Side-chain recognition between a minibinder and a DUF1579 domain-containing protein

The target, a bacterial DUF1579 domain-containing protein: MRQLLAAALFAALLSPAQAATPAELFDFWIGDWIVTWQNANGSPGRAHNRVGKILDGQVIEENFEGDPASAPRLLGRSLSVLDKAGVWRQAWADNQGGFFALTGSSIGETRIFATDFKPVGEQLNGQRMRFYDIKPDSFNWDWEGSNDGGKTWALLWRLHYQRARS

The starting binder, a helical design of 90 residues: DELKELIQQAVQLLQAFKNGEVNPFFFAMQYQRLLFEIKQKTDNEEIIKMLEELFDKFEAFIDDPDDDAVDELMDFIDKVISELEEYLKQ

The two are predicted to dock like this:
Amino acid sequence: MRQLLAAALFAALLSPAQAATPAELFDFWIGDWIVTWQNANGSPGRAHNRVGKILDGQVIEENFEGDPASAPRLLGRSLSVLDKAGVWRQAWADNQGGFFALTGSSIGETRIFATDFKPVGEQLNGQRMRFYDIKPDSFNWDWEGSNDGGKTWALLWRLHYQRARS
Amino acid sequence: DELKELIQQAVQLLQAFKNGEVNPFFFAMQYQRLLFEIKQKTDNEEIIKMLEELFDKFEAFIDDPDDDAVDELMDFIDKVISELEEYLKQ
């Protein structure tokens, strides 16, 4: 007695067309985004983030622009690339003296860019961003810090991204 | 002295944050730097615990910013500013 149905089910479950490739890991991020958050006094924060491919489609460029009323107004740029070793790298720089060199990864459907951990006194400090609840026109984004080498993470900023409608 | 300078910076940062003059990202990054530096300059457990508790309330606000969380954070910021200003008078 043969189970032809079982063989078909195994083939469907193992289809490579269902797996995201390393190069596609951050494709969801490409687009023009309205970014929102809540300030401590209840007022809304808002920014625009333009994310596109440059340099023959090999590099993701981010251009984050806080609205003029956002204080201090954050203006930042990043470049992200899948390097020759197959690892995503990002460099971020901003108008507030921020610079981060980050490595990309994923956990399930969550996408991550994280710094290396750096010894500072007895602490082991690092930061990461997490892209999660990813849908075609929206996602959430958390900026987190750790002072214990990633054993625990403090939430520092939560952004909601909504794809800009044109 | 260095500790009083750091505490003055913390008071200014808390006032700016409370007034909506800085976003949560800027606040969090500067607050964590100041807290770390203050902990290097003093063993005063009351100040350290108070500053750590404020950051716990900030994290709760960021995670779920309902009216109660906002009010609780704002009230605690006022308490912290008052106590730090008393320290600066010494």
């Amino acid at each position: 007695m043969r189970q032809l149905l079982a063989a078909a089910l195994f083939a469907a479950l193992l289809s490579p067309a269902q797996a995201a490739t390393p190069a596609e890991l951050f494709d969801f991020w490409i687009g023009d985004w309205i970014v929102t958050w809540q300030n401590a006094n209840g007022s809304p924060g808002r920014a625009h983030n333009r994310v596109g491919k440059i340099l023959d489609g090999q590099v993701i460029e981010e251009n984050f622009e806080g609205d003029p009323a956002s204080a201090p107004r954050l203006l930042g740029r990043s470049l992200s690339v899948l390097d020759k070793a197959g690892v995503w790298r990002q460099a971020w720089a901003d108008n507030q003296g921020g610079f981060f060199a980050l490595t990309g990864s994923s956990i399930g459907e969550t996408r991550i860019f994280a710094t290396d951990f750096k010894p500072v006194g007895e602490q082991l400090n690092g930061q990461r961003m997490r892209f999660y609840d990813i849908k075609p026109d929206s996602f959430n984004w958390d900026w987190e810090g750790s002072n214990d080498g990633g054993k625990t993470w403090a939430l520092l900023w939560r952004l909601h991204y909504q794809r800009a409608r044109s | 002295d260095e500790l009083k300078e750091l505490i003055q910076q913390a008071v200014q940062l808390l006032q700016a944050f409370k007034n909506g003059e800085v976003n949560p990202f800027f606040f969090a990054m500067q607050y964590q730097r100041l807290l770390f530096e203050i902990k290097q300059k003093t063993d005063n457990e009351e100040i350290i615990k108070m500053l750590e508790e404020l950051f716990d309330k900030f994290e709760a606000f960021i995670d779920d910013p309902d009216d109660d969380a906002v009010d609780e954070l704002m009230d605690f910021i006022d308490k912290v500013i008052s106590e730090l200003e008393e320290y600066l008078k010494q």

The site lay across the target's β-strands and adjoining loops. The binder's second and third helices covered a hydrophobic surface formed by target Trp37, Trp143, Leu155, Leu156 and Trp157, with target Gln38, Pro72, Gln123 and Arg158 around its rim. All structures and binding effects described here were computed estimates that only experiment could confirm. Each trial was made on the baseline, the best design up to that point, and every substitution was in the binder.

1. With Phe36 to Tyr, Phe55 to Asn, Glu59 to Leu and Pro65 to Ala, interaction with the target was predicted to be strongly disfavoured. The original residues had met target Val120 and Gln123, Leu156, Ala154 and Leu155, and Gln38, respectively. The variant could not be placed reliably on the target, so no individual cause could be traced. The starting design remained the baseline.

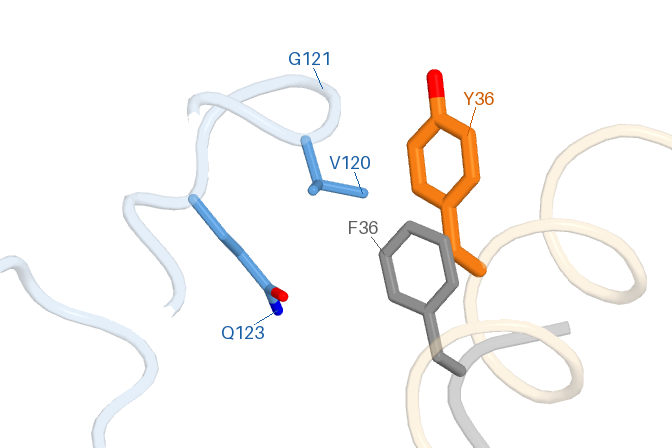
Phe36 to Tyr beside target Val120, Gly121 and Gln123, with the old side chain gray, the new one orange and target residues blue. These views use one predicted model apiece and draw its polar contacts as dashes; only those that persist from model to model count as bonds in the text.

2. Asn23 to Thr pushed predicted binding upward. This loop asparagine had touched target Trp37 and hydrogen-bonded to the backbone at Ala71 and Pro72, whereas threonine simply rested against Pro72. Nearby, binder Phe25 and Met29 gained contact with target Phe100, and Met29 also reached Gln127. The branched side chain may have let the second helix settle more favourably. Thr23 entered the baseline.

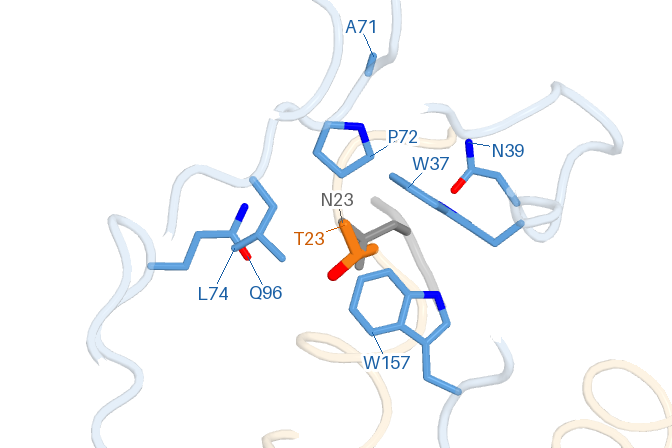
Asn23 to Thr near target Trp37, Ala71, Pro72 and Gln96.

3. For Gln32 to Phe, Phe36 to Asn, Glu59 to Gln and Asp63 to Asn, the computed change in binding was an increase. Gln32 had only grazed the target, but phenylalanine lay across target Gly145, Ser146, Ala154 and Leu156, where small side chains left room for a ring. Asn36 replaced nonpolar contact with hydrogen bonds to target Gln123 and Asn147. Gln59 bonded to the target's Leu155 backbone, and Asn63 held a hydrogen bond to Arg158 in place of a salt bridge. All four were kept, their separate shares unknown.

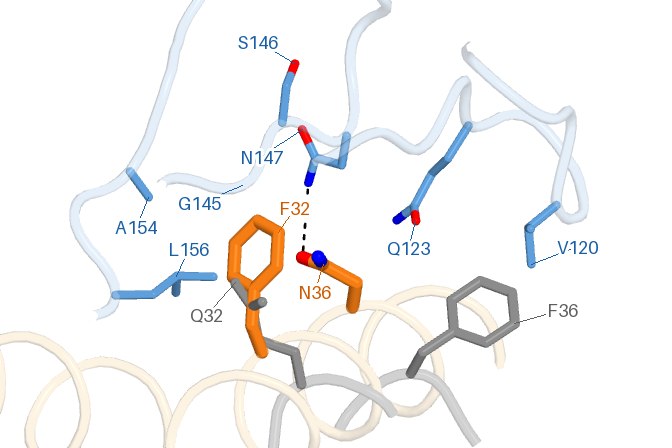
Gln32 to Phe and Phe36 to Asn with target Gln123, Gly145, Asn147 and Leu156.

4. When Phe58 to Ile was assessed, the modelled binder performed much like the baseline. The ring in the third helix had touched target Trp157, while isoleucine made no lasting contact. Binder Gln59 and Ile62 picked up target Leu155 and Leu156, perhaps offsetting this and other losses at Trp157. The baseline stood.

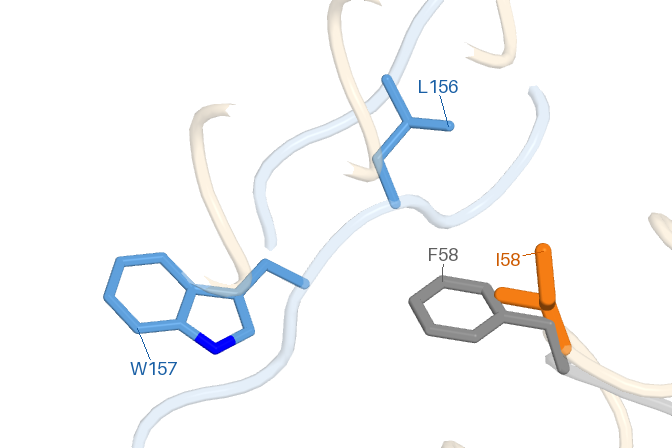
Phe58 to Ile beside target Leu156 and Trp157.

5. Ile62 to Ala merited a look because it greatly impaired predicted binding. Isoleucine had spanned target Leu155, Trp157 and Arg158, but alanine reached only Leu155. Distant backbone hydrogen bonds involving binder Asn36 and Gln40 also disappeared, suggesting that, among these neighbours, the larger side chain helped seat the whole binder. Ile62 was retained.

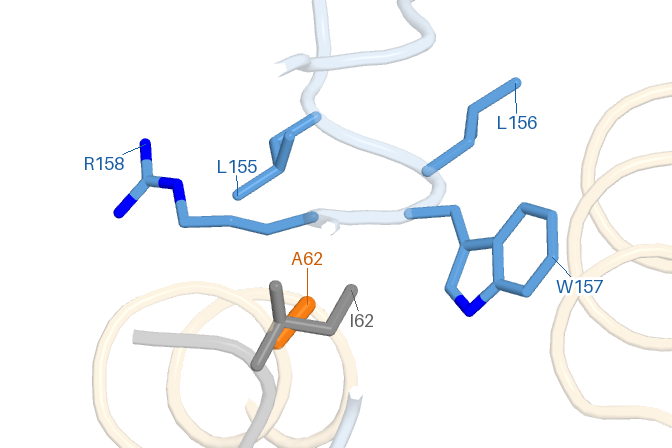
Ile62 to Ala against target Leu155, Leu156, Trp157 and Arg158.

6. Benchmarked against the baseline, the variant with Met29 to Ser, Phe55 to Ser, Gln59 to Asn and Pro65 to Val ranked lower for predicted binding. Ser29 exchanged nonpolar contact with target Phe100 and Trp143 for hydrogen bonds to Gln127 and Trp143, and Val65 still met target Gln38. Ser55, however, lost target Ala154 and Leu156, while the shorter Asn59 missed the Leu155 backbone bond. A looser third helix was a plausible cause, and the set was discarded.

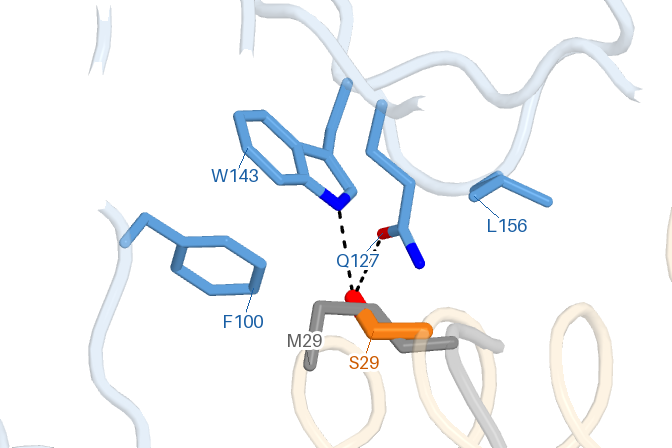
Met29 to Ser near target Phe100, Gln127 and Trp143.

7. Under Met29 to Tyr, Phe32 to Tyr and Met74 to Tyr, the modelled interaction was essentially unaffected. Each tyrosine preserved its predecessor's contacts. Tyr29 added target Gln127, Tyr32 hydrogen-bonded to the target backbone at Gly145 and Asn147, and Tyr74 did so at Asn41. These bonds may only have repaid the cost of stripping water from the hydroxyls. None was adopted.

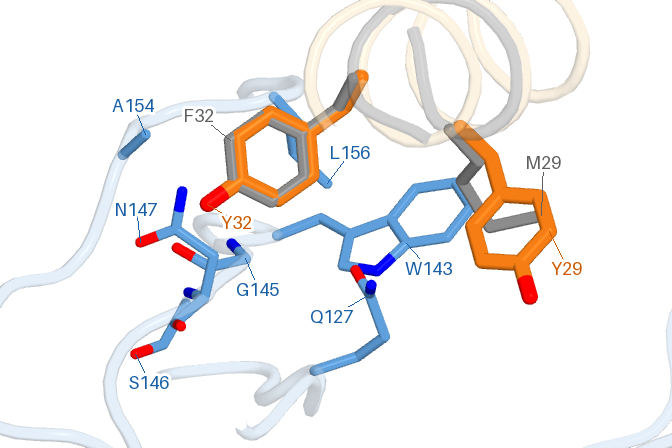
Phe32 to Tyr and Met29 to Tyr with target Gln127, Trp143, Gly145 and Asn147.

8. Glu21 to Asp, Thr23 to Tyr and Phe25 to Asn drove predicted binding sharply downward. Position 21 stayed marginal. Tyr23 spread over target Trp37, Pro72, Arg73, Leu74 and Trp157 but lacked threonine's hydrogen bond to Gln96. Asn25 touched only target Trp157, abandoning Phe100 and Trp143. A small amide probably suited that aromatic patch poorly, although the bulk of Tyr23 could also have contributed. The baseline was unchanged.

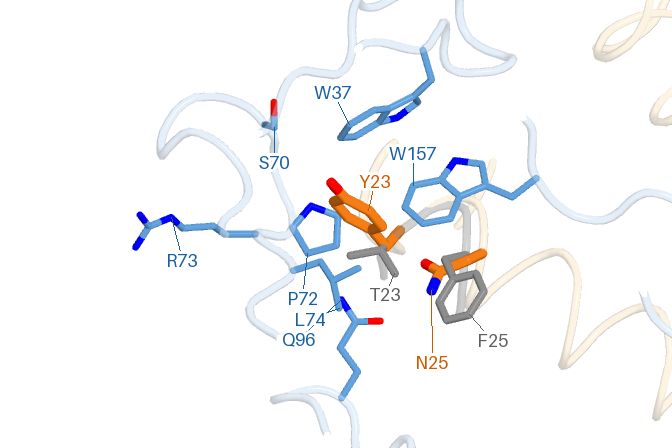
Thr23 to Tyr and Phe25 to Asn near target Trp37, Pro72, Gln96 and Trp157.

9. For Gly20 to Asn, Asn36 to Ser, Gln59 to Asn and Pro65 to Phe, the computed change was a large decrease in binding. Asn20 merely brushed the target, and Phe65 extended from target Gln38 to Trp37 and His160. Ser36 bonded to target Gln123 but lost Asn147, and Asn59 again missed the Leu155 backbone. Either lost bond, or strain from replacing a loop glycine or proline, might have mattered. All were dropped.

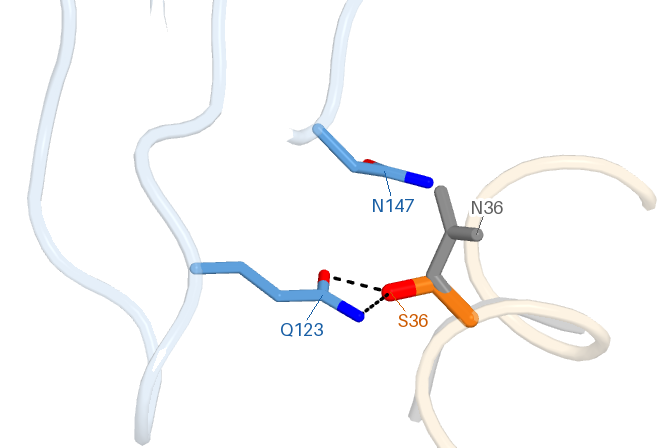
Asn36 to Ser beside target Gln123 and Asn147.

10. Assessed with Pro24 to Asn, Phe26 to Arg, Ala28 to Gly and Met29 to Ser, the binder was predicted to outperform the baseline. Asn24 stayed against target Trp157, and Gly28 largely withdrew from Leu156. Arg26 hydrogen-bonded to the backbone of target Gln96, which phenylalanine had scarcely reached, and the backbones of binder Glu21 and Thr23 also engaged Gln96. Ser29 bonded to target Gln127, as in trial 6, where its companions may have been the burden. These glutamines appeared to welcome polar partners, and all four substitutions were carried forward.

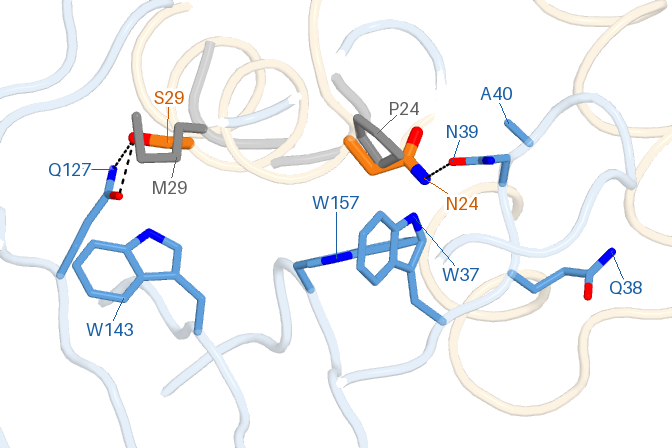
Pro24 to Asn and Met29 to Ser with target Gln38, Gln127, Trp143 and Trp157.

11. Phe55 to Leu with Pro65 to Ala deserved attention because the pair improved predicted binding. Leucine only skimmed target Leu156, where phenylalanine had covered both it and Ala154, and Ala65 kept proline's contact with target Gln38. Binder Phe32 gained target Ala154, so the smaller neighbour may have eased crowding, though the contacts did not clearly explain the result. Both joined the baseline.

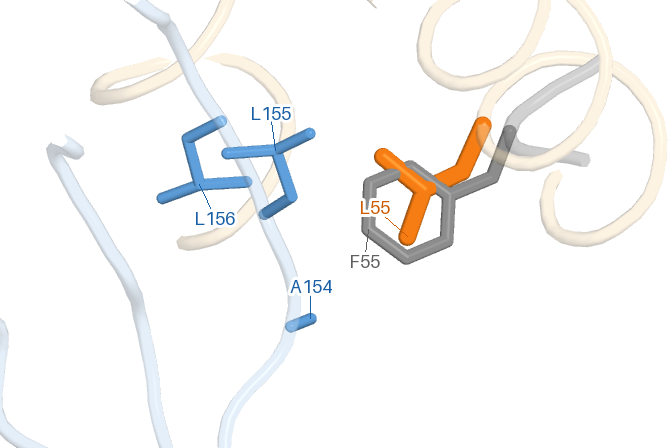
Phe55 to Leu beside target Ala154, Leu155 and Leu156.

12. Compared with the baseline, the variant bearing Glu21 to Asp, Arg26 to Thr, Phe32 to Thr and Asn63 to Tyr ranked far lower for predicted binding. Asp21 lost its backbone bond to target Gln96, although Thr26 still bonded to that residue. Tyr63 traded the bond to target Arg158 for contact with Leu155. Thr32 vacated nearly all the surface from target Gly145 and Ser146 to Ala154 and Leu156, a likely but unisolated cause. The set was rejected.

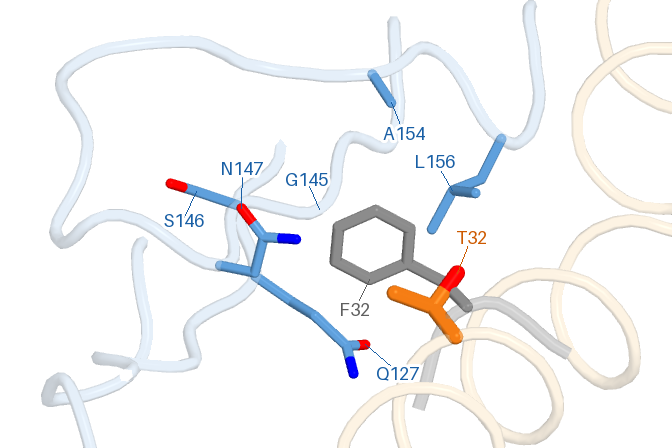
Phe32 to Thr near target Gly145, Ser146, Ala154 and Leu156.

13. Under Asp67 to Pro, predicted interaction with the target was about the same. Neither residue, at the start of the fourth helix, made persistent target contact, and proline is often tolerated in a helix's first turn. Small losses at target Gln127 and Trp141 had no evident cost. Asp67 stayed.

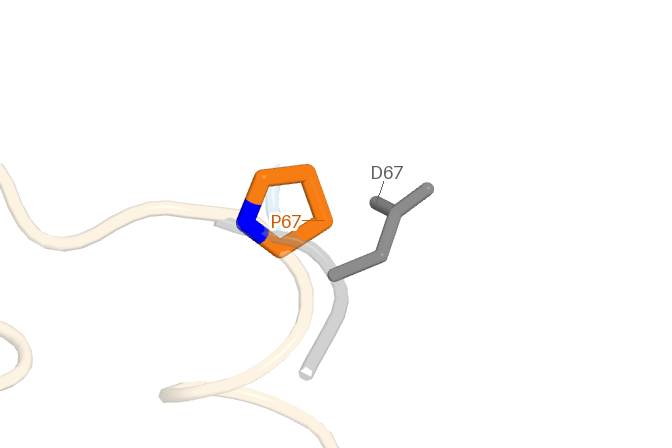
Asp67 to Pro, with no target residue close enough to be drawn.

14. Leu55 to Tyr sent predicted binding steeply downward. Tyrosine made fuller contact with target Ala154 and Leu156 than leucine had, but binder Phe32 lost Ala154 and binder Ile62 lost target Trp157. The large, polar-tipped ring seemed to gain its place at its neighbours' expense. Leu55 was retained.

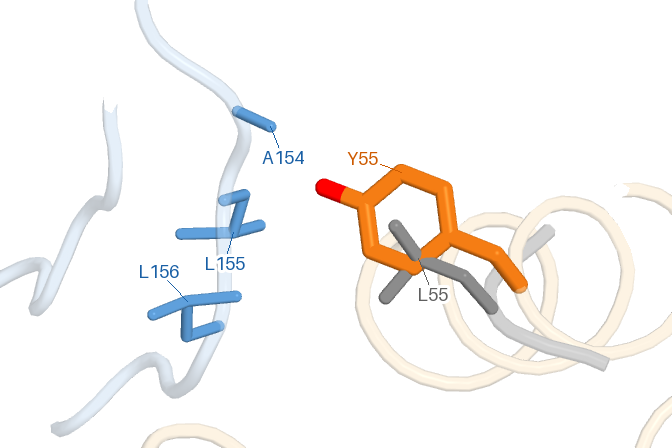
Leu55 to Tyr against target Ala154, Leu155 and Leu156.

15. For Thr23 to Ser, Phe58 to Ile, Asn63 to Ala and Ala69 to Val, the computed change in binding was negligible. Ser23 gave up target Pro72 and Leu74 but remained bonded to Gln96. Ile58 left target Leu156, Ala63 lost the bond to Arg158, and position 69 stayed clear of the target. Binder Gln59 gained contact with target Ala154 and Leu155, possibly in compensation. The baseline stood.

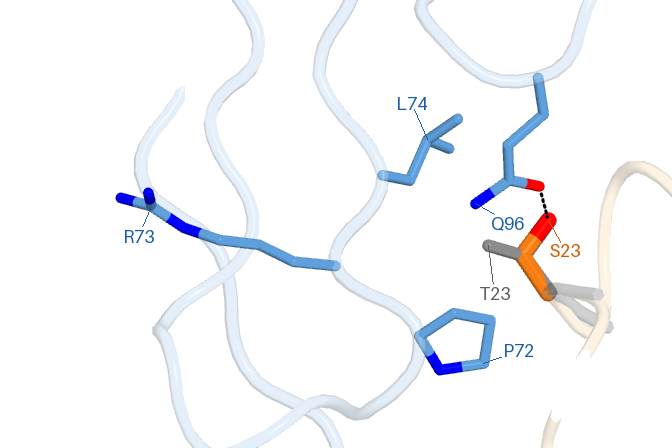
Thr23 to Ser near target Pro72, Arg73, Leu74 and Gln96.

16. Assessed with Phe17 to Tyr, Gly20 to Lys, Phe32 to Met and Phe61 to Ser, the modelled binder badly underperformed the baseline. Tyr17 shifted from target Ala40 to Asn41, and Lys20 remained peripheral. Met32 touched the same residues as phenylalanine, though without a rigid, flat face. Ser61 kept target Ala40 but lost Gln38 and Asn39. Backbone hydrogen bonds involving binder Thr23, Asn24 and Ser29 also broke, hinting at a wider shift. None was kept.

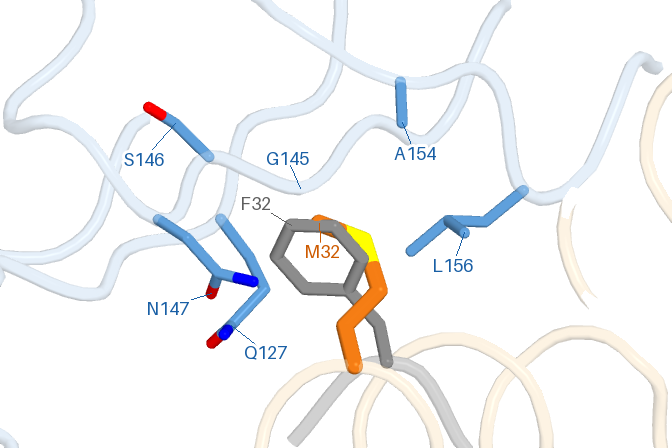
Phe32 to Met over target Gly145, Ser146, Ala154 and Leu156.

17. Val22 to Ala, Phe58 to Leu and Ile62 to Ala were instructive because together they improved predicted binding. Position 22 remained marginal, and Leu58 preserved the contact with target Leu156. Ala62 lost target Arg158 but, unlike in trial 5, still reached Leu155, Leu156 and Trp157. Binder Leu55 and Gln59 gained target Ala154. With smaller residues now at 55 and 58, the third helix may have approached closely enough for alanine to suffice. All three were adopted.

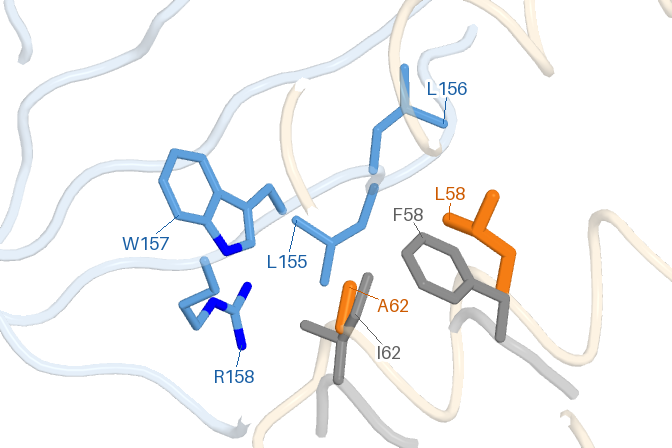
Ile62 to Ala and Phe58 to Leu with target Leu155, Leu156, Trp157 and Arg158.

18. Set against the baseline, the variant with Gln59 to Ser and Phe61 to Ser ranked about equally for predicted binding. Ser59 lost target Ala154 but kept the Leu155 backbone bond. Ser61 surrendered nearly all contact with target Gln38, Asn39 and Ala40, suggesting that this ring was dispensable here and perhaps not the main loss in trial 16. The baseline was unchanged.

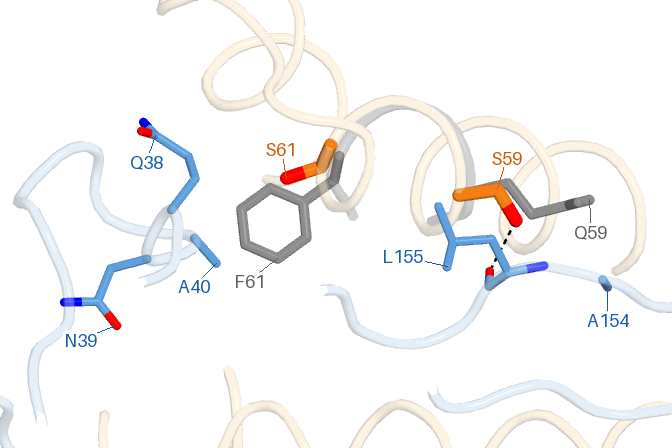
Gln59 to Ser and Phe61 to Ser near target Gln38, Asn39, Ala40 and Leu155.

The best design came from trial 17, with a confidently modelled interface and predicted binding far better than at the start: DELKELIQQAVQLLQAFKNGEATNFRFGSQYFRLLNEIKQKTDNEEIIKMLEELLDKLQAFANDADDDAVDELMDFIDKVISELEEYLKQ

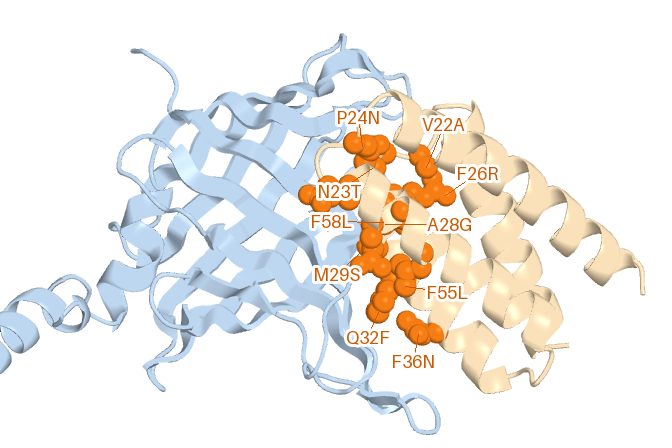
The whole final complex, with the target pale blue, the binder pale orange and side chains that differ from the start as orange spheres.

Overall, the predictions favoured aromatic rings at two binder positions: 25, against target Leu74, Trp92, Phe100, Trp143 and Trp157, and 32, over target Gly145, Ser146, Ala154 and Leu156. Around these they favoured polar partners, with Thr or Ser at 23 and Arg26 for target Gln96, Ser29 for Gln127, Asn36 for Gln123 and Asn147, and Gln or Ser at 59 for the Leu155 backbone. Along target Ala154 to Trp157, compact hydrophobic residues fared best, namely Leu55, Leu58 and Ala62 in combination. The clearest things to avoid were tyrosine at 55 and alanine at 62 without the accompanying changes. Removing the ring at 25 or 32, replacing Gly20 or placing asparagine at 59 also went with weaker predicted binding, though only alongside other substitutions.